# Designing a nanobody against FliJ

A tyrosine sits in the middle of a helical surface on the flagellar FliJ protein from Methylococcaceae, with aromatic, aliphatic and polar side chains around it. This is the site our nanobody addresses. All structures and binding outcomes here come from computation, and none has been measured.

Target sequence: MKKSDRIKTLVELKAEQEKNALKGLGIYQRKLTELENQVESLKSYRNEYQESFNQLGRDGIKISQVLEFKSFIDKLDQAIEGQEHAMCLCKEELMQKRKMWESIHHKTNGLQKVLDSTIAVETQLKSRKEQSEMDERASRLGRNSKDGI

Starting nanobody: QVQLQESGGGLVQAGGSLRLSCATSTHDDLIAYMAWFRQAPGKEREFVAVLNLPLGKTDYANSVKNRFTISRDNAKNTVYLQMNSLKPEDTAVYYCAAKSVLYIFSPNLDSYNWGQGTQVTVSS

Predicted starting complex, target first:
């Protein structure tokens, strides 16, 4: 079994690990995007609700309406804070997944270069051996022809 | 997650009225919208009416405007669809749906939590 065949098996294993790491990275990237959209939804609705309440308040608002508004805003603010915290945690996980993928990617590239070099050496050695055998045969034919003179 | 239970469906003559009810079973105060949709045999589910729960604002499909009214009870546990001047074309399964503030920008029906539906049949 050629050395390049053994190295190729290792390259294929590392490439599969890299593919799996990239899939994991993609999952966390999609999760982050979803969390960002949810935070934007909450903040947008909060702004709309606040603006609507401000317009209502210009016409003599009841204390019960103020309390109801305050209660709902507090719940929105709690939800925003919770989602922003989840987003921060997701960003940290994404960073760790990216570093993991980068490490595997670097190792895979390194092994690929070793594989390419090993194949090139083996190919050149095979070519030199074939050329040497042809030269040896031609030399023997020339000696036999010269001796037969 | 909010749980929804529709009731009030049935058989009614054209020109008649029905009131559908949708009870919520959750304490989730972040529901932005409660809506009614309907699905006639062989057709896609279509929008009927929506209520912005905190603000009390409503909107309706053109086909039901001035005939249907969406409202809620004082305890805010039940949303109603009052259907007047019913036509055979209103025959469908009517679904109650709720949309969280988290998904107010999503256009997809998957962003709603759905009830099981109630059949409304309007005979000629």
């Amino acid at each position: 079994m050629k050395k390049s065949d053994r190295i190729k098996t290792l390259v294929e294993l590392k490439a599969e690990q890299e593919k799996n790491a990239l899939k994991g990275l993609g999952i966390y990237q999609r999760k982050l995007t979803e969390l960002e959209n949810q935070v934007e939804s909450l903040k947008s609705y909060r702004n709309e609700y606040q603006e609507s309440f401000n317009q209502l308040g210009r016409d003599g608002i009841k204390i019960s309406q103020v309390l109801e508004f305050k209660s709902f805003i507090d719940k929105l603010d709690q939800a925003i804070e919770g989602q922003e915290h989840a987003m921060c945690l997701c960003k940290e996980e994404l960073m760790q997944k990216r570093k993991m993928w980068e490490s595997i990617h670097h190792k895979t590239n390194g092994l690929q270069k070793v594989l390419d070099s090993t194949i090139a050496v083996e190919t050149q050695l095979k070519s030199r051996k074939e050329q040497s055998e042809m030269d040896e045969r031609a030399s023997r034919l020339g000696r036999n022809s010269k001796d037969g003179i | 997650q909010v749980q929804l239970q529709e009731s009030g469906g049935g058989l009614v003559q054209a020109g008649g009225s029905l009131r559908l009810s949708c009870a919520t079973s959750t304490h989730d105060d972040l529901i932005a919208y409660m809506a009614w949709f309907r699905q006639a045999p062989g057709k896609e589910r279509e929008f009927v009416a929506v209520l912005n729960l905190p603000l009390g604002k409503t909107d309706y499909a053109n086909s039901v405007k001035n005939r249907f009214t969406i409202s809620r009870d004082n305890a805010k546990n039940t949303v109603y669809l009052q259907m007047n001047s019913l036509k055979p074309e209103d025959t469908a399964v009517y679904y109650c749906a709720a949309k969280s503030v988290l998904y107010i920008f999503s256009p997809n029906l998957d962003s709603y939590n759905w009830g099981q539906g109630t059949q409304v049949t309007v005979s000629s």

Numbering runs sequentially along each chain, not by an antibody scheme. The central tyrosine is target Y45, initially contacted by all three binder loops: A32 in CDR1, N52 and P54 in CDR2, and V101 and I104 in CDR3. Every substitution is in the binder, and each variant is compared with the parent sequence, the best design up to that point.

## 1. L30S+L55F

Problem: What happens when two leucines change through L30S+L55F?

Solution: The variant is expected to reduce affinity and is dropped. In the parent sequence, L30 rests against target F72, K75 and L76, and L55 against target Y49. Serine may cover the hydrophobic patch poorly, or phenylalanine may crowd its site, but the variant has no reliable structure to check.

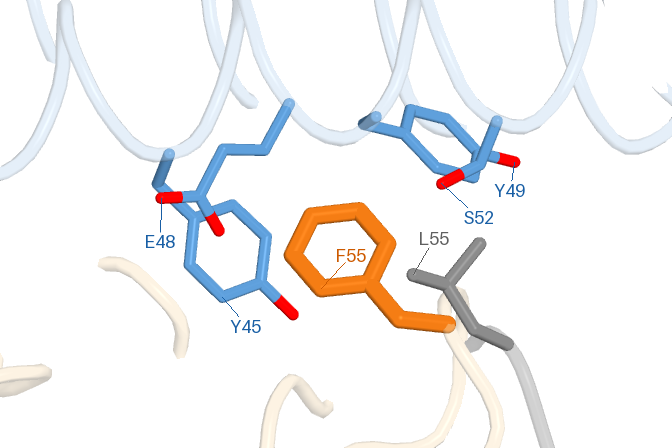
L55F near target Y45, E48, Y49 and S52, with the old side chain gray, the new one orange and target residues blue. Only one of the repeated predictions is pictured each time, with dashes for its possible hydrogen bonds; the description keeps to bonds found in a majority of the models.

## 2. N52D+F105S

Problem: How does N52D+F105S fare, adding a charge to CDR2 and removing a ring from CDR3?

Solution: It is expected to enhance affinity and becomes the parent sequence. Binder D52 keeps the hydrogen bond to target Y45 and adds packing there. Binder S105 trades the ring's contacts with target E40 and S41 for a hydrogen bond to S41. Either change could be responsible.

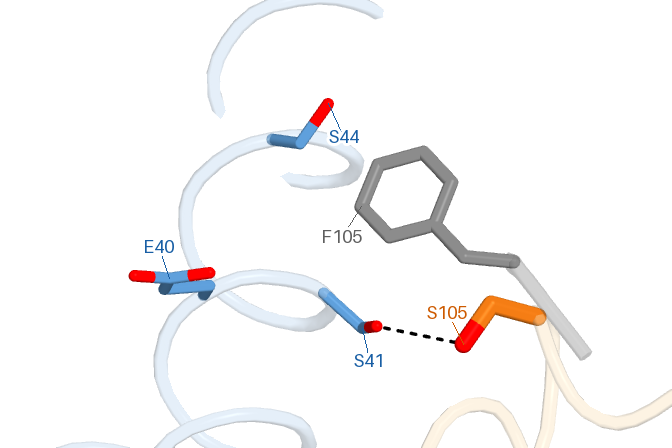
F105S beside target E40, S41 and S44.

## 3. Y103W+S105A

Problem: Y103W+S105A removes two hydroxyl groups from CDR3. What follows?

Solution: Predicted affinity is about the same, so the parent sequence stays. Tryptophan only grazes target Q38, as tyrosine does. Alanine loses the hydrogen bond to target S41, while binder I104 gains packing on that serine, perhaps compensating.

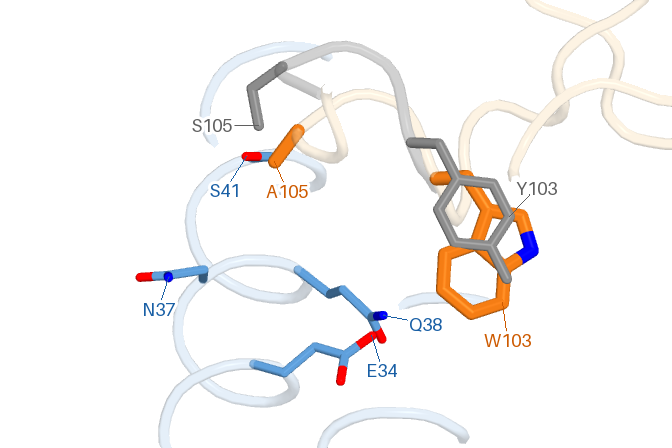
Y103W+S105A with target E34, N37, Q38 and S41.

## 4. P54N+L102F

Problem: What is the effect of P54N+L102F, an amide in CDR2 and a ring in CDR3?

Solution: Enhanced affinity is expected, and both substitutions carry forward. Binder N54 retains proline's contacts with target Y45, Y49 and F72 and adds a hydrogen bond to Y45. The larger F102 keeps target L42 and Q83 and also reaches A79. Both plausibly improve the fit, though neither is tested alone.

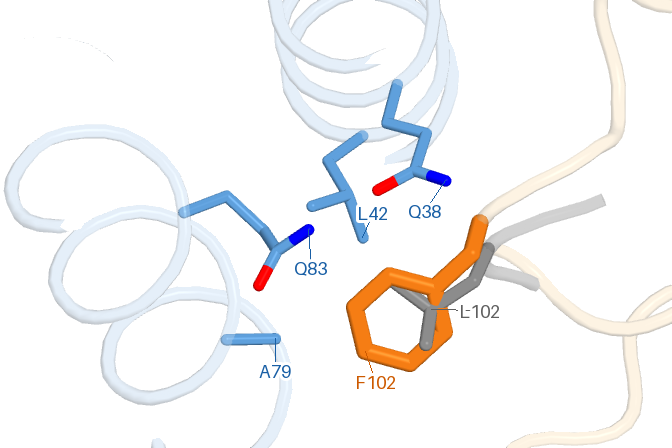
L102F among target Q38, L42, A79 and Q83.

## 5. A32M+D52Y+V101I+S105G

Problem: How does the interface respond to A32M+D52Y+V101I+S105G, spanning all three loops?

Solution: This set is expected to reduce affinity greatly and is discarded. Binder A32, D52 and V101 all touch target Y45, so enlarging them together may crowd it. Glycine also removes the hydroxyl that bonds to target S41. With no dependable pose, these explanations remain guesses.

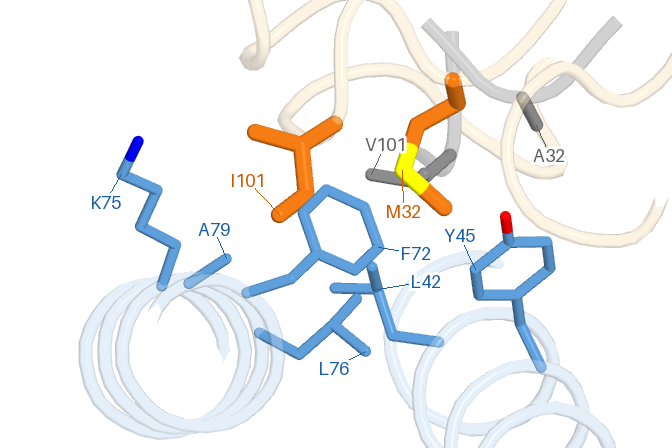
A32M+V101I near target L42, Y45, F72 and L76.

## 6. V101A+S105Y

Problem: V101A+S105Y shrinks one CDR3 side chain and enlarges another. What results?

Solution: The pair is expected to enhance affinity and is kept. Binder A101 gives up target L42 and L76 but stays against Y45, and the backbones of binder A101 and I104 gain hydrogen bonds to target S41. Y105 replaces serine's hydrogen bonds with packing against target N37 and S41. Possibly the smaller alanine lets the loop settle closer.

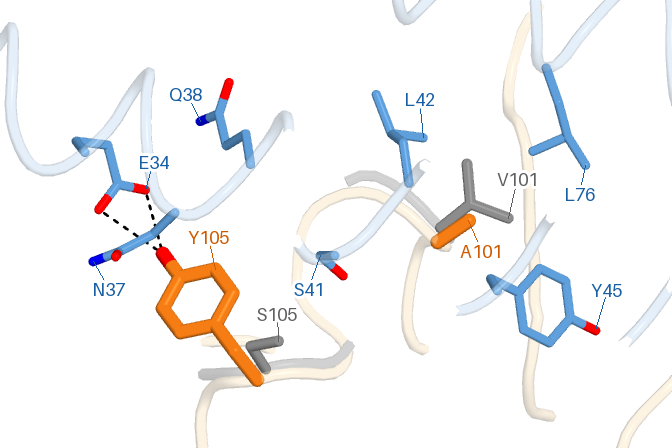
V101A+S105Y with target N37, S41, L42, Y45 and L76.

## 7. S100T+I104V

Problem: What do the conservative CDR3 substitutions S100T+I104V do?

Solution: They are expected to leave affinity essentially unchanged and are not adopted. Binder position 100 has no stable target contact either way. Valine preserves isoleucine's backbone bond to target S41 and packing against Y45, suggesting that the extra carbon is dispensable.

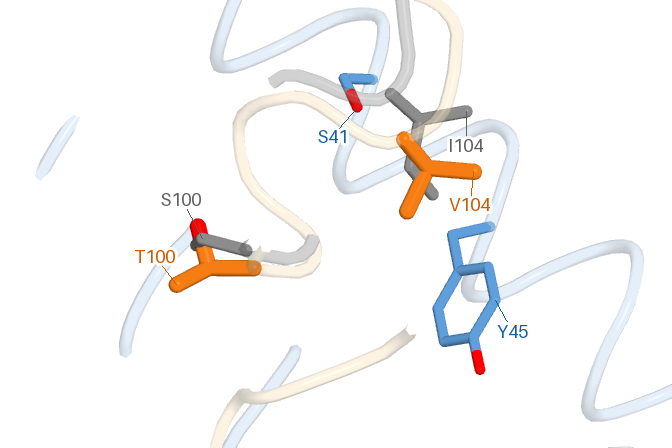
S100T+I104V with target S41 and Y45.

## 8. L30F+F102S

Problem: What if CDR1 gains a ring and CDR3 loses one, as in L30F+F102S?

Solution: A large reduction in affinity is expected, and the parent sequence stands. Binder F30 meets the same residues as leucine. In the parent sequence, F102 contacts target Q38, L42, A79 and Q83 and bonds through its backbone to S41, whereas serine merely brushes L42 and A79. That loss seems the likelier cause.

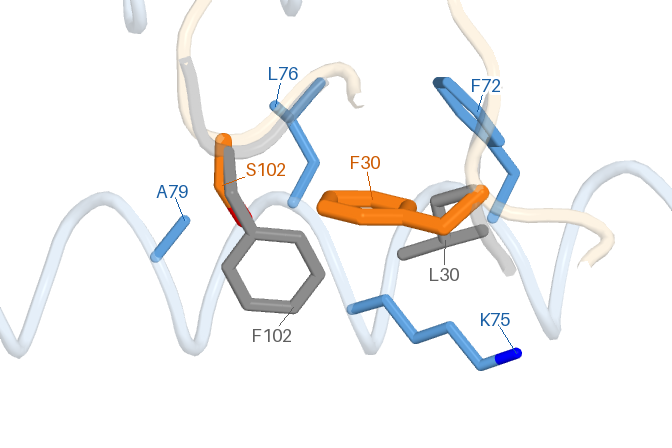
L30F+F102S near target F72, K75, L76 and A79, with the old binder laid onto the new pose.

## 9. L30Y+F102H

Problem: How do polar rings at those positions fare in L30Y+F102H?

Solution: They are expected to reduce affinity sharply and are rejected. Binder Y30 gains a hydrogen bond to target S71 but leaves L76. H102 only skims target A79, and the backbone bonds from binder positions 101 and 102 to target S41 disappear. Histidine may be too small and polar to replace phenylalanine.

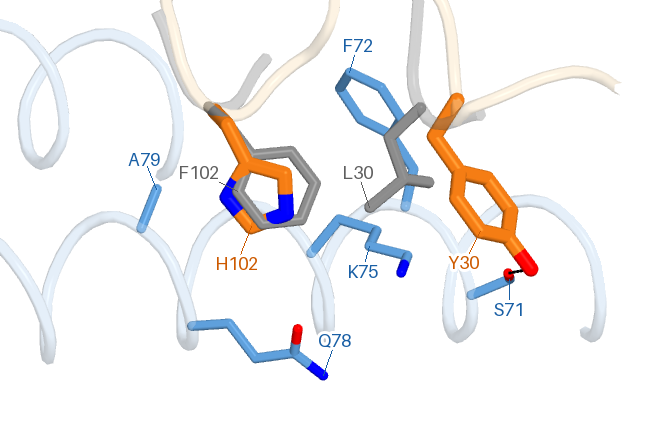
L30Y+F102H near target S71, F72, K75 and A79, with the old binder overlaid on the new pose.

## 10. N54V+Y103F

Problem: N54V+Y103F makes two contact residues more hydrophobic. How does affinity respond?

Solution: Predicted affinity is greatly reduced, so neither substitution stays. Valine cannot make asparagine's hydrogen bond to target Y45, nor phenylalanine the tyrosine's bond to target Q38. The binder shifts, bringing V54 against target E68 and F69 and separating D52 from target Y45. The lost polar groups probably help hold the loops in register.

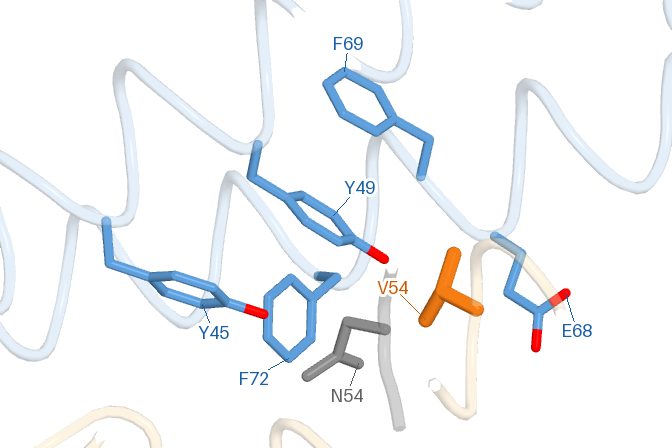
N54V with target Y45, Y49, E68, F69 and F72.

## 11. A32Y+F102H

Problem: What comes of pairing the histidine with a different CDR1 substitution in A32Y+F102H?

Solution: The variant is expected to reduce affinity steeply and is set aside. Binder Y32 reaches target L42 as well as Y45, but the nanobody moves and H102 retains only a glancing contact with target Q83. Losing F102 is again a suspect, although bulk at position 32 may contribute.

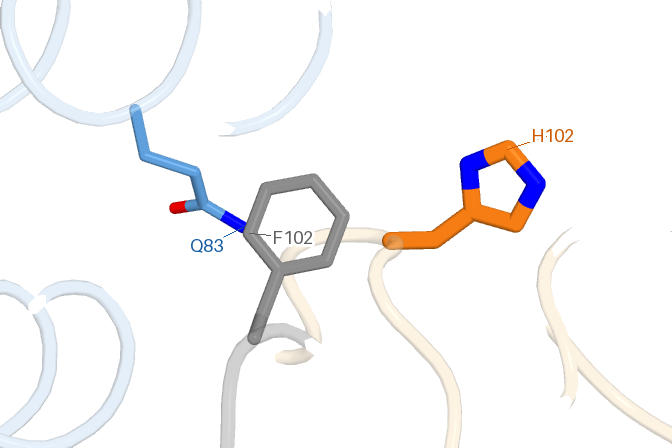
F102H beside target Q83, with the old binder superimposed on the new pose.

## 12. Y33L+S100T+I104V+N108S

Problem: What does Y33L+S100T+I104V+N108S do across CDR1 and CDR3?

Solution: It is expected to enhance affinity, and all four substitutions enter the parent sequence. Binder positions 33, 100 and 108 make no lasting target contact, and V104 keeps isoleucine's contacts. Elsewhere, Y103 gains a hydrogen bond to target E34, and Y105 one to the backbone of target S44. Since S100T+I104V is neutral in variant 7, Y33L or N108S is implicated, perhaps through loop shape; their own contacts offer no explanation.

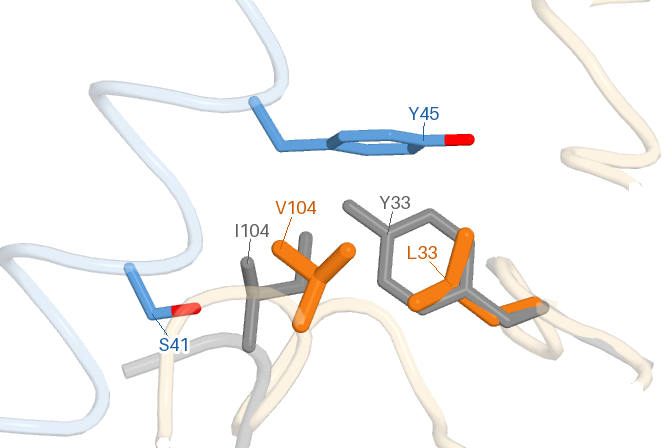
Y33L+I104V with target S41 and Y45.

## 13. L55V+K57Q

Problem: L55V+K57Q shortens one CDR2 side chain and neutralizes another. What is the outcome?

Solution: Little change in affinity is expected, and the parent sequence remains. Valine leaves target Y45 and Y49, touching target E48 and S52, while glutamine loses lysine's salt bridge to E48. The contacts do not explain why these losses are tolerated.

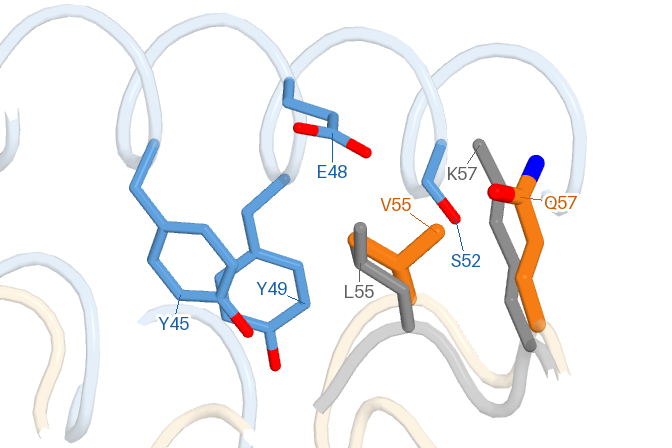
L55V+K57Q near target Y45, E48, Y49 and S52.

## 14. L55M+Y103R

Problem: How do two long, flexible side chains perform in L55M+Y103R?

Solution: Modelled affinity holds roughly level, and the variant is not taken forward. Methionine keeps leucine's contacts and adds target S52. Arginine exchanges tyrosine's hydrogen bonds to target E34 and Q38 for a salt bridge with E34, plausibly an even trade.

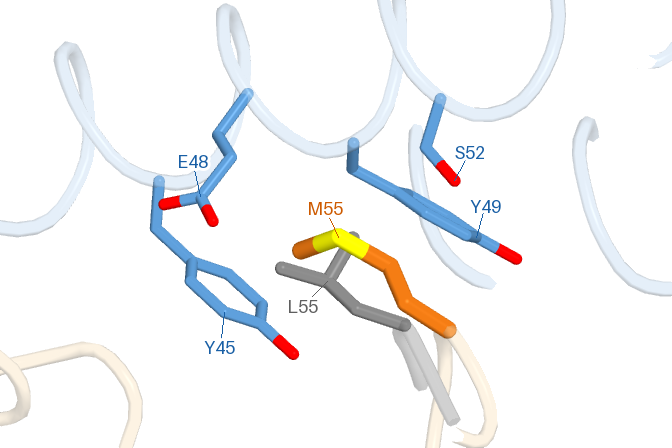
L55M beside target Y45, E48, Y49 and S52.

## 15. D29S+N54I+A101Y+F102I

Problem: What happens when D29S+N54I+A101Y+F102I alters four contact residues?

Solution: The combination is expected to reduce affinity severely and is dropped. No trustworthy pose emerges. Serine cannot form D29's salt bridge with target K75, and I54 cannot offer a side-chain hydrogen bond to target Y45. In CDR3, Y101 may crowd the backbone's approach to target S41, while I102 lacks the ring. These effects cannot be separated.

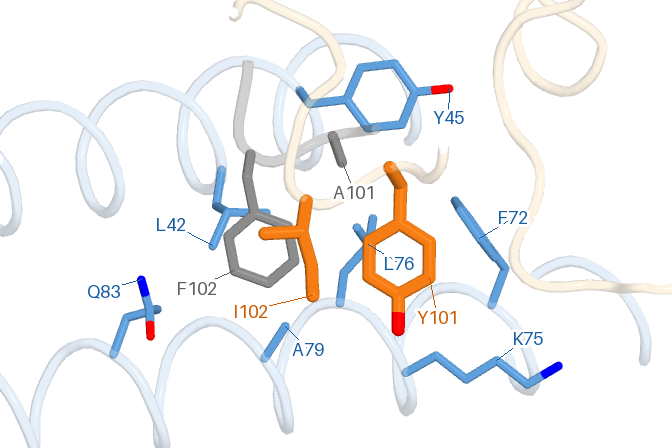
A101Y+F102I among target L42, Y45, F72, L76, A79 and Q83.

## 16. N54E+L55I

Problem: How do the neighbouring CDR2 substitutions N54E+L55I fare?

Solution: Strongly reduced affinity is expected, leaving the parent sequence in place. The variant cannot be positioned with confidence. Glutamate would bring a longer, charged side chain to target Y49 and F72, not far from acidic E48. Isoleucine's branching might also disturb leucine's fit against target Y45, E48 and Y49.

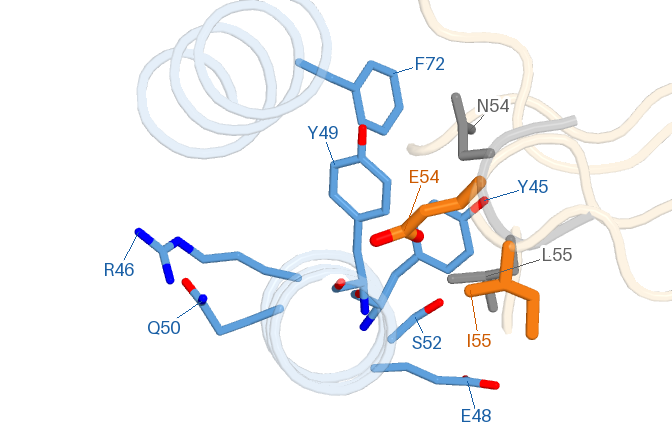
N54E+L55I near target Y45, E48, Y49 and F72, with the variant laid onto the earlier design's pose.

## 17. L30P+F102Y

Problem: L30P+F102Y puts proline in CDR1 and adds a hydroxyl in CDR3. What follows?

Solution: Affinity is expected to stay about the same, so the parent sequence is retained. Proline still meets target F72, K75 and L76, although binder D29 loses its salt bridge. Y102 keeps phenylalanine's packing and backbone bond and also touches target A79, suggesting that a six-membered aromatic ring suits this position.

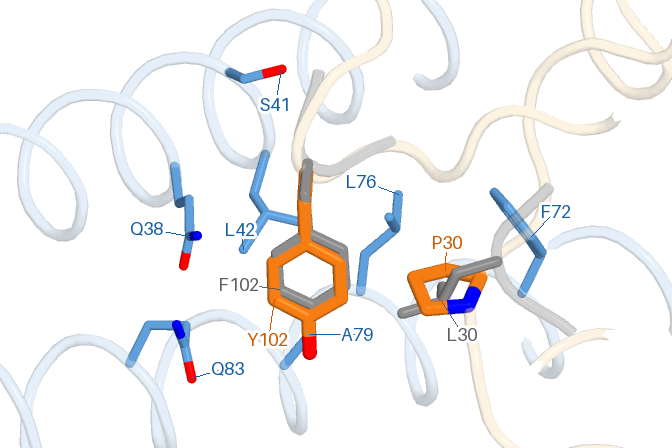
L30P+F102Y with target Q38, S41, L42, F72, L76, A79 and Q83.

## What the target wants

The best design is variant 12, which is expected to enhance affinity greatly over the start and has a confidently predicted interface. It carries Y33L+N52D+P54N+S100T+V101A+L102F+I104V+F105Y+N108S.

Final nanobody: QVQLQESGGGLVQAGGSLRLSCATSTHDDLIALMAWFRQAPGKEREFVAVLDLNLGKTDYANSVKNRFTISRDNAKNTVYLQMNSLKPEDTAVYYCAAKTAFYVYSPSLDSYNWGQGTQVTVSS

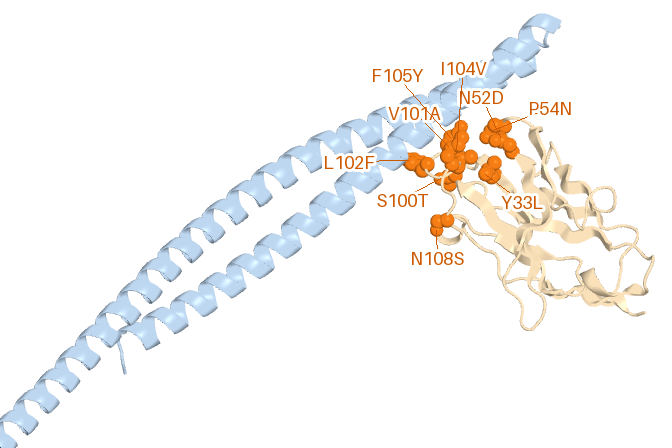
The whole final complex, with the target pale blue, the binder pale orange and side chains that differ from the start as orange spheres.

The predictions favor surrounding target Y45 with short hydrogen-bonding side chains, binder D52 and N54, and modest hydrophobic ones, A32, A101 and V104. They favor phenylalanine or tyrosine at binder position 102, against target Q38, L42 and Q83, with the CDR3 backbone bonded to target S41.

At the edges, the favored design places nonpolar L30 on target F72 and L76, a polar partner for target E34 at position 103, and Y105 along target S41, S44 and Y45. Binder positions 55, 57 and 103 appear to allow some variety.

The predictions argue against serine, histidine or isoleucine at binder position 102, valine, isoleucine or glutamate at 54, and added bulk at 32, 52 or 101. Each warning rests on variants with several substitutions, and the most often repeated concern positions 102 and 54.